# Design review: a nanobody against RimM

The target is ribosome maturation factor RimM from Ectothiorhodospiraceae.

Target sequence: MIVQQTIRYPSPVLRRRGFSRKAMMDTDKDALKIPKKLIPVKIWVHPDGLVMGEVGEIFVHLQSYHQQGEEEPVEVMNNTDAFLAMRSRTSGELRFYNKHAVVRLEHEVSPNWEEPEFITRLGARLYLMDGSLLQGTIREILPPESSRLYDYINIFENRFIRLFLSDQVVTLVNKAYIVRAAEWRQLPPT

Starting nanobody, numbered sequentially along the chain: QVQLVESGGGLVQAGGSLRLSCAASGFTDRINTMHWYRQAPGKEREWVAAIFWSTGSTHYADSVKGRFTISRDNAKNTVYLQMNSLKPEDTAVYYCNVYLYYGGIVIRQYWGQGTQVTVSS

Co-folded model of the target and the binder:
């Protein structure tokens, strides 16, 4: 069985919610469903000429399709679904946002996230179409010979890039709304 | 399910050679990097070599430069470690490790179960 409700991870960095696997049965639908949870987010959606921030929650799987812990918001934003399901905090309404219209999505760094070895840290300033400025750190594994900000923003096919605003806050930025990007050196923490 | 299968370990005399293989399967995302690590008894795990999948660029720990060569076969999602001029100090369990892109972002790493290399003096 390729995709299972319970997935065993051979990684020392294993994050998983306990998922007890009963004897596999003919009820494939129940056995194939992965539990979800809601993660608080703030999104900025491009309306007619105005970018509005909105607080809500998005759904992530408790066990990632790729199996090493809970699904991250960046996996949701960059998957093949064209629409993002979000529950509005204020109304409780379930809304579906076209990902092309989502300017950025901000969330807290998962308590289970661990920085990979060989990480490249790039300080970046992103100037958005609405005139706002985002400053933070790109933290990705890049080849040393192709590890400049220019290489990163041009090589990635994905709609959303990940920018750490701090060790606690991440923003996922839709590349379609970035007017200009520049390297930036963040002062060392005090 | 992501699987990494190492092979090619064994017993060899000092000055000899071995070639390790690690085949990766069970994933749909692209490979970012593959690595070899090793762990000798009573020691911490040590990075040995890396290959970046997009460029083919290779990197080595100082202790193995000039003796070990990492290479890949893209069609088979397989990485190799050619180990020459082996020394007793190279005795360890050798682990394959892969970082995958998911959603275009590196989030996860995966480890193999390891293969034993023993170099006798």
């Amino acid at each position: 069985m390729i995709v299972q409700q319970t997935i065993r991870y051979p990684s020392p960095v294993l994050r998983r919610r306990g998922f007890s696997r009963k004897a596999m049965m003919d009820t494939d639908k129940d056995a194939l469903k992965i539990p979800k949870k809601l993660i608080p987010v703030k999104i900025w959606v491009h309306p007619d000429g105005l970018v509005m921030g909105e607080v809500g929650e998005i759904f992530v799987h408790l066990q990632s399709y790729h199996q090493q812990g809970e699904e991250e918001p960046v996996e949701v934003m960059n998957n093949t679904d064209a629409f993002l399901a979000m529950r509005s905090r204020t109304s409780g309404e379930l809304r579906f946002y076209n990902k092309h219209a989502v300017v950025r999505l901000e969330h807290e760094v998962s308590p289970n996230w661990e920085e990979p070895e060989f990480i490249t840290r790039l300080g970046a300033r992103l100037y958005l179409m609405d005139g706002s400025l985002l400053q933070g750190t790109i933290r990705e594994i890049l080849p040393p010979e192709s590890s400049r900000l220019y290489d990163y923003i041009n090589i990635f096919e994905n709609r959303f890039i990940r920018l750490f605003l701090s060790d606690q806050v991440v923003t996922l930025v839709n590349k379609a709304y970035i007017v200009r990007a520049a390297e930036w050196r963040q002062l060392p923490p005090t | 399910q992501v699987q990494l299968v190492e092979s090619g370990g064994g017993l060899v005399q000092a000055g000899g050679s071995l070639r390790l293989s690690c085949a990766a399967s069970g994933f749909t995302d692209r490979i970012n990097t593959m690595h070899w690590y090793r762990q000798a008894p009573g020691k911490e795990r040590e990075w040995v070599a890396a290959i970046f999948w997009s460029t083919g660029s290779t990197h080595y720990a100082d202790s193995v430069k000039g003796r070990f060569t990492i290479s890949r076969d893209n069609a088979k999602n397989t990485v190799y470690l050619q180990m020459n001029s082996l020394k007793p100090e190279d005795t360890a369990v050798y682990y394959c490790n892969v970082y995958l892109y998911y959603g275009g972002i590196v989030i996860r790493q995966y480890w193999g179960q390891g293969t034993q290399v023993t170099v006798s003096s």

All structures and binding outcomes here are computational predictions, and none has been measured.

## 1. F52L + Y101L + Y102K

As a result of F52L + Y101L + Y102K, predicted affinity decreases sharply. In the starting design, F52 in CDR2 lies against target I141 through P144, while CDR3 residues Y101 and Y102 meet target F156 and H66, respectively. The mutant cannot be placed reliably on the target. Lost aromatic surface is a plausible cause, though no single substitution can be blamed. The starting design remains the incumbent.

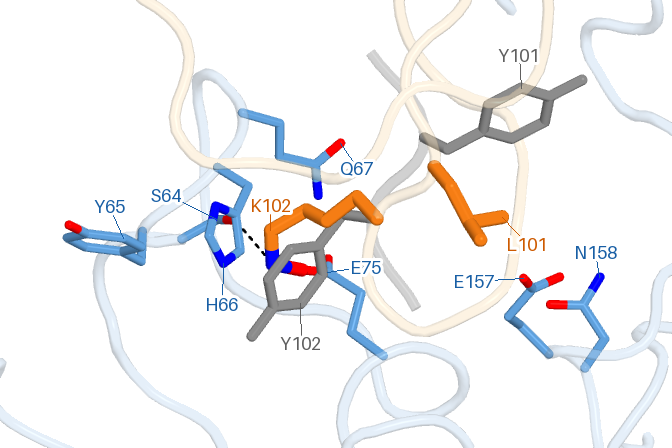
Y101L + Y102K near target H66, E75 and E157, with old side chains gray, new ones orange and target residues blue. These views use one predicted model apiece and draw its polar contacts as dashes; some don't hold up in repeat predictions, and the text doesn't count them.

## 2. V106K

V106K: a much worse predicted binder. V106 in CDR3 hydrogen-bonds through its backbone to target E140 and R162 and rests against target I141. The mutant has no dependable pose and is dropped. A long, charged lysine probably suits neither the nonpolar I141 nor the positive R162.

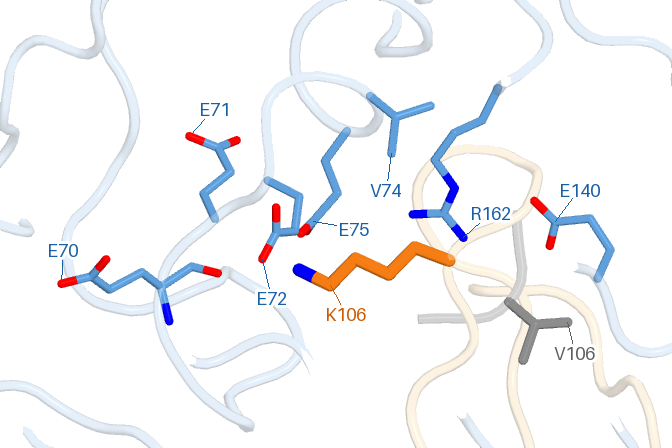
V106K laid onto the earlier pose, near target V74, E140 and R162.

## 3. S57P

Once S57P is introduced, the nanobody is predicted to become a much weaker binder. S57 in CDR2 hydrogen-bonds to target E145. Proline has no hydroxyl or backbone NH to donate and also constrains the loop, which may explain why no convincing complex emerges. Serine stays.

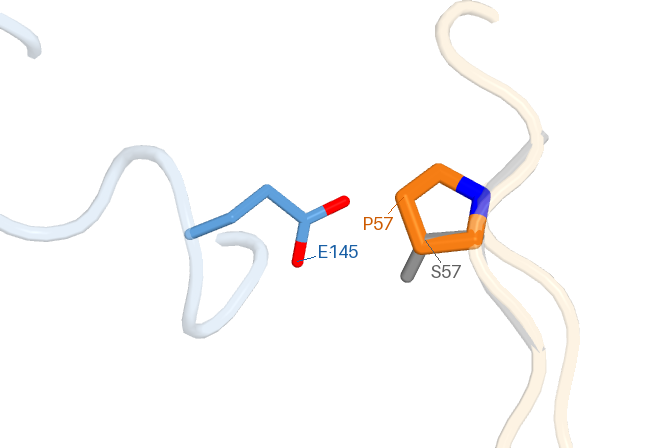
S57P laid onto the earlier pose, beside target E145.

## 4. I105A

As a result of I105A, predicted affinity increases greatly. I105 in CDR3 contacts target V74, E140, F156 and R162, whereas alanine keeps only V74, and the pose shifts. The isoleucine may have been crowding the place where the neighbouring V106 backbone bonds to the target, so contact alone is a poor guide to fit. This mutant becomes the incumbent.

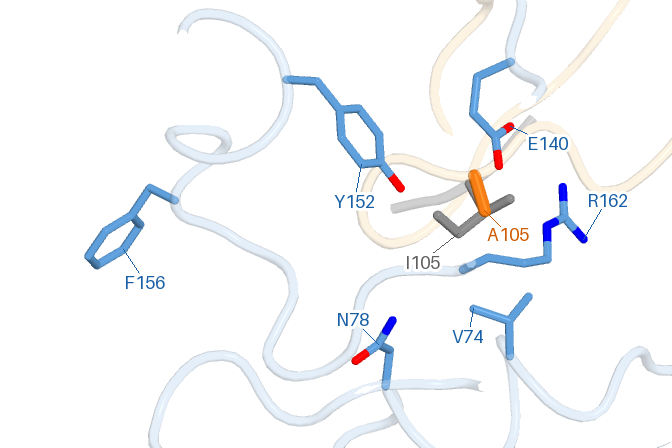
I105A among target V74, E140, F156 and R162.

## 5. F52M + S54G + H59Y

F52M + S54G + H59Y: a far worse binder in the prediction. In the incumbent's CDR2, F52 covers target I141 through P144, S54 grazes target P143, and H59 leans on target P144. The mutant finds no trustworthy pose and is discarded. Removing F52 again accompanies a collapse, suggesting that its ring suits this proline-rich surface, but other substitutions confound both cases.

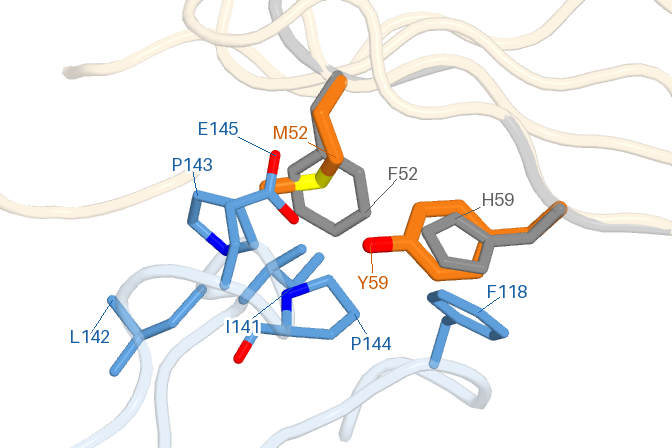
F52M + H59Y laid onto the earlier pose, against target F118 and I141 through E145.

## 6. R108E

Once R108E is introduced, modelled binding becomes weaker. R108 in CDR3 touches target G69, hydrogen-bonds to the target E70 backbone and forms a salt bridge with target E75. Glutamate only contacts target Q67, and its charge is probably unwelcome near these acidic residues. A new salt bridge from framework R45 to target E117 does not appear to compensate, and the incumbent stands.

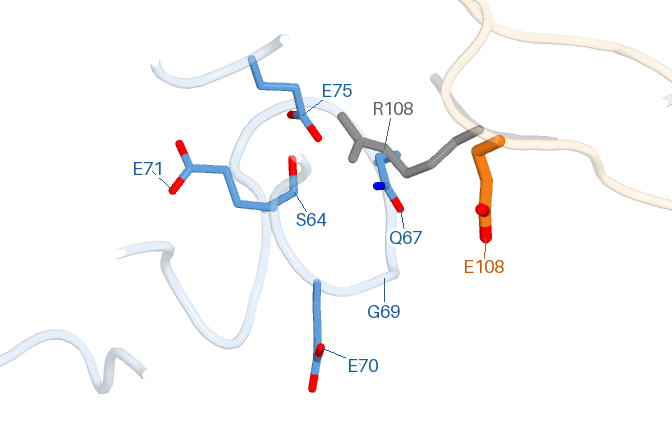
R108E near target Q67, G69, E70 and E75.

## 7. T28I + A105V + I107R

As a result of T28I + A105V + I107R, computed affinity falls steeply. Beforehand, T28 in CDR1 only brushes target H66 and Q67, while CDR3 residues A105 and I107 sit against target V74 and E75, respectively. Arginine could in principle pair with E75, but the mutant yields no reliable pose, so contacts cannot apportion the loss. None of these substitutions is kept.

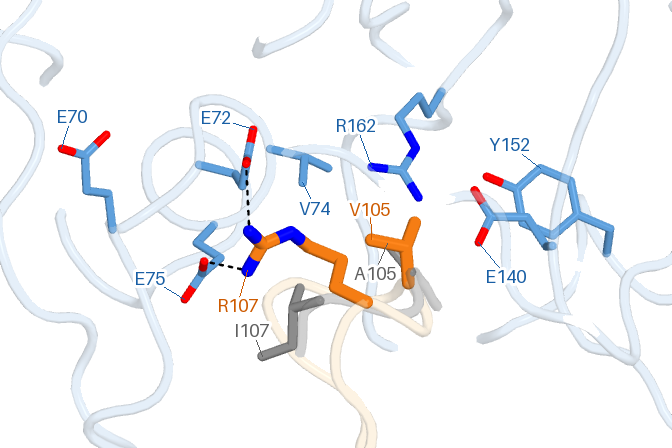
A105V + I107R near target E72, V74, E75 and E140.

## 8. A105V

A105V: a much worse predicted binder, even without other substitutions. Valine keeps the contact with target V74 and reaches target E140 and R162, as isoleucine did. Both β-branched side chains fare far worse than alanine, supporting the inference that this position has little room. This substitution could be enough to explain the previous mutant's loss. Alanine stays.

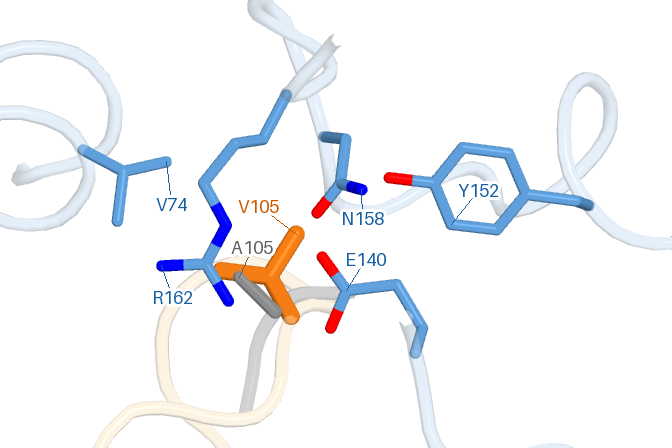
A105V beside target V74, E140 and R162.

## 9. Y110H

Once Y110H is introduced, the nanobody is expected to bind more tightly. In the incumbent, Y110 in CDR3 only skims target Q67 through G69. The smaller histidine settles against target Q68 and hydrogen-bonds to it, which may account for the gain. Elsewhere, binder V2 and Y102 pick up target H66, while Y102 loses target N79 and binder G103 loses its bond to target N158. Y110H joins I105A in the incumbent.

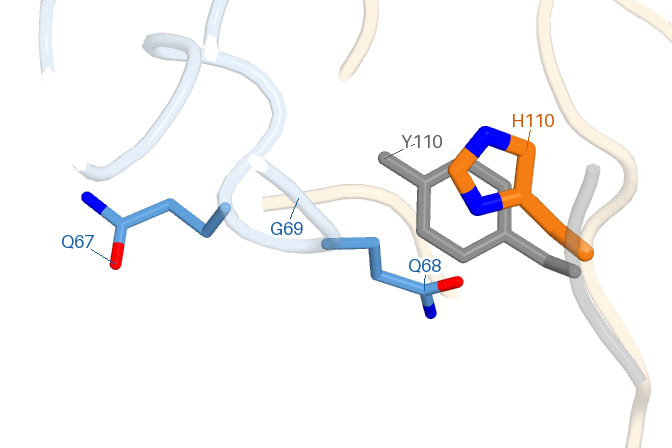
Y110H beside target Q67, Q68 and G69.

## 10. T28L + T33S + R108K

As a result of T28L + T33S + R108K, predicted affinity increases. In CDR1, position 28 goes from glancing contact to nothing persistent, and position 33 stays at the fringe of target I141. R108, by now without its salt bridge, lies against target Q68 and G69 and bonds to the E70 backbone. Lysine keeps the positive charge but meets target Q67 and bonds to the Q68 backbone.

The pose shifts, bringing binder F27 onto target Y65 through Q67, while some contacts disappear, including the bond from binder Y37 to target E117. A better fit along the Y65–Q68 loop is plausible, but no substitution can be credited alone. All three are carried forward.

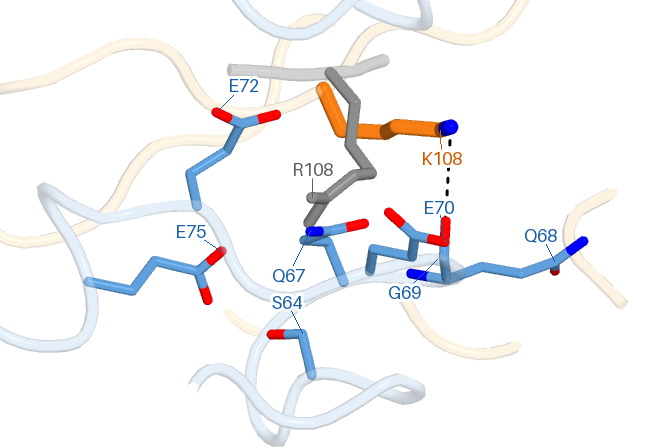
R108K near target Q67, Q68, G69 and E70.

## 11. I107K

I107K: a far worse binder, as modelled. I107 in CDR3 nestles against target H66, Q67 and E75. Lysine gains a salt bridge with E75 and a hydrogen bond to the target E70 backbone, but the pose moves, and binder D29 and F27 lose target H66 and Q67, respectively. The attractive charge pair seems to come at the expense of CDR1's fit. Isoleucine is retained.

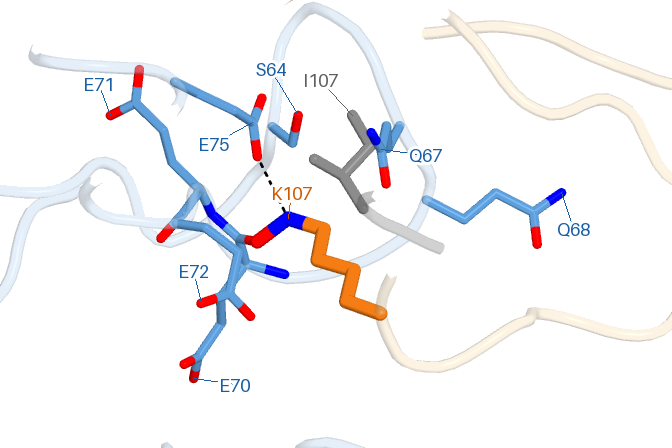
I107K among target Q67, E70, E72 and E75.

## 12. S57G + Y102L + G104I

Once S57G + Y102L + G104I is introduced, predicted binding becomes much weaker. Glycine at 57 gives up the hydrogen bond to target E145. Y102 spans target H66, E75, N78 and N79, whereas leucine reaches only E75. Isoleucine at 104 presses on target E157 and N158, where glycine made only faint contact nearby, and the pose shifts. Either lost contacts or added bulk could be responsible. The incumbent is unchanged.

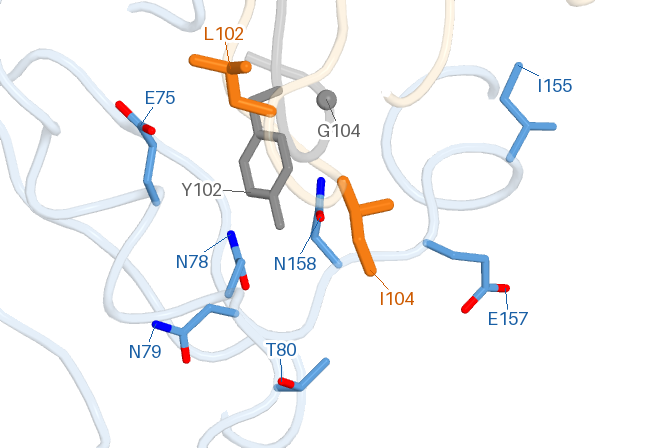
Y102L + G104I near target E75, N78, N79, E157 and N158.

## 13. Y102T

As a result of Y102T, expected affinity decreases. Like leucine, threonine at this CDR3 position retains target E75 but loses H66, N78 and N79. A hydroxyl on a short side chain apparently cannot replace the reach of the tyrosine ring across this polar surface. Tyrosine stays.

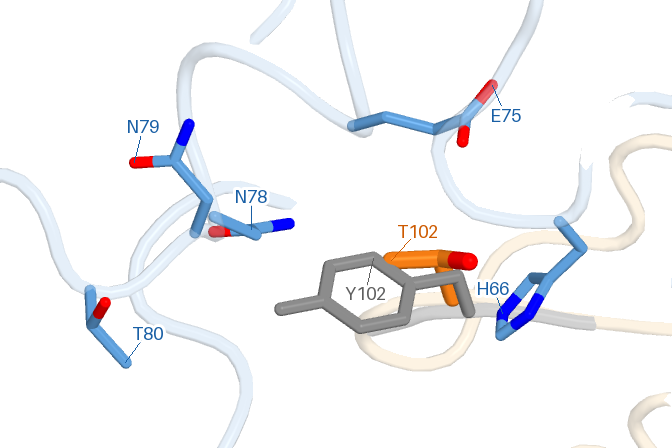
Y102T among target H66, E75, N78 and N79.

## 14. S33N

S33N: a much worse binder by computation. S33 in CDR1 lightly touches target I141, and asparagine makes no lasting target contact, so the local change explains little. Binder F27 loses target Y65 and H66, and binder V2 loses its bond to target Q68, hinting that the larger side chain disturbs the loops indirectly. The substitution is dropped.

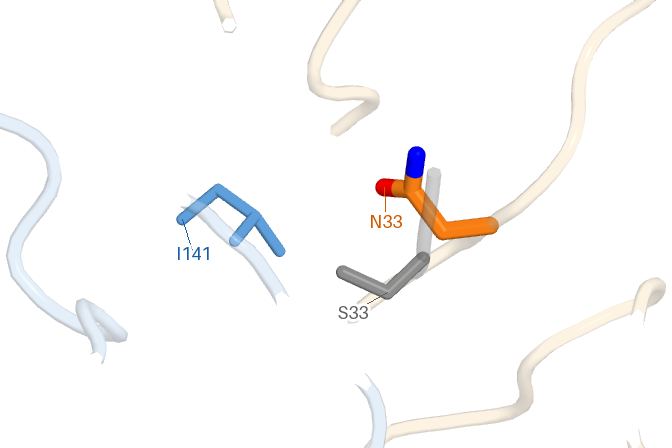
S33N near target I141.

## 15. G103D

Once G103D is introduced, the nanobody is predicted to bind far more weakly. G103 in CDR3 hydrogen-bonds through its backbone to target N78. Aspartate contacts target N78 and N158, and the backbone bond moves to N158. Binder F27, D29 and K108 also lose interactions with target H66 through Q68, suggesting that the loop needs glycine's small size or flexibility. The incumbent stands.

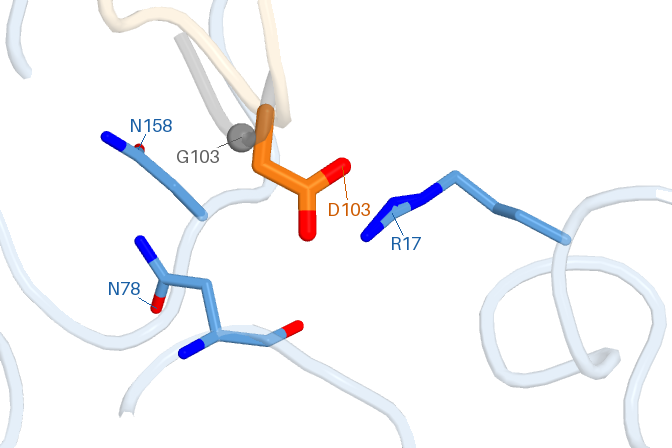
G103D near target R17, N78 and N158.

## What the predictions favor

The best design overall carries T28L + T33S + I105A + R108K + Y110H. It is predicted to bind far better than the starting nanobody, and its interface is modelled with confidence.

Final sequence: QVQLVESGGGLVQAGGSLRLSCAASGFLDRINSMHWYRQAPGKEREWVAAIFWSTGSTHYADSVKGRFTISRDNAKNTVYLQMNSLKPEDTAVYYCNVYLYYGGAVIKQHWGQGTQVTVSS

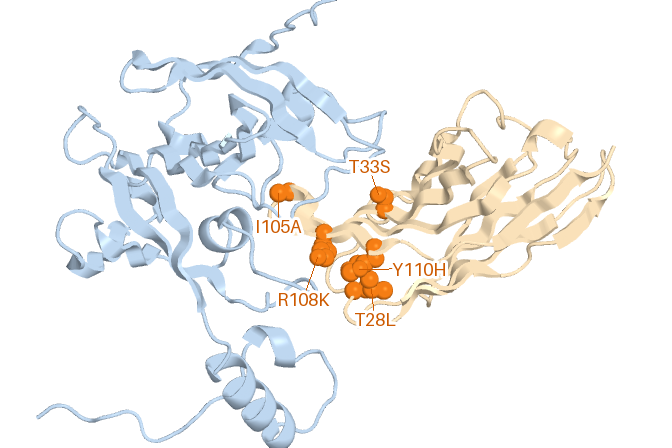
The final complex, with the target pale blue, the binder pale orange and side chains that differ from the start as orange spheres.

The predictions favor aromatic and nonpolar cover for target P116, F118 and I141 through P144, supplied by binder H35, W47, F52, Y99 and V106. Polar partners border this patch: binder N32 bonds to the target I141 backbone, S57 and H59 to target E145, and R45 to target E117. Of these binder positions, only 57 and 106 are probed alone, and proline and lysine, respectively, are strongly disfavored.

In CDR3, they favor small residues at G103 and A105, alongside the V106 backbone bonds to target E140 and R162. They also favor the broad ring of Y102 and the nonpolar side chain of I107. Along target Y65 through Q68, binder F27, D29 and K108 carry the contacts, and position 108 does better positive than negative. Histidine is preferred to tyrosine at 110, although its bond to target Q68 does not persist in the final model. L28, S33 and K108 are supported as an improvement only together.

The predictions argue against β-branched bulk at 105, aspartate at 103, asparagine at 33, a shortened side chain at 102, and lysine at 107, even though that lysine gains a salt bridge.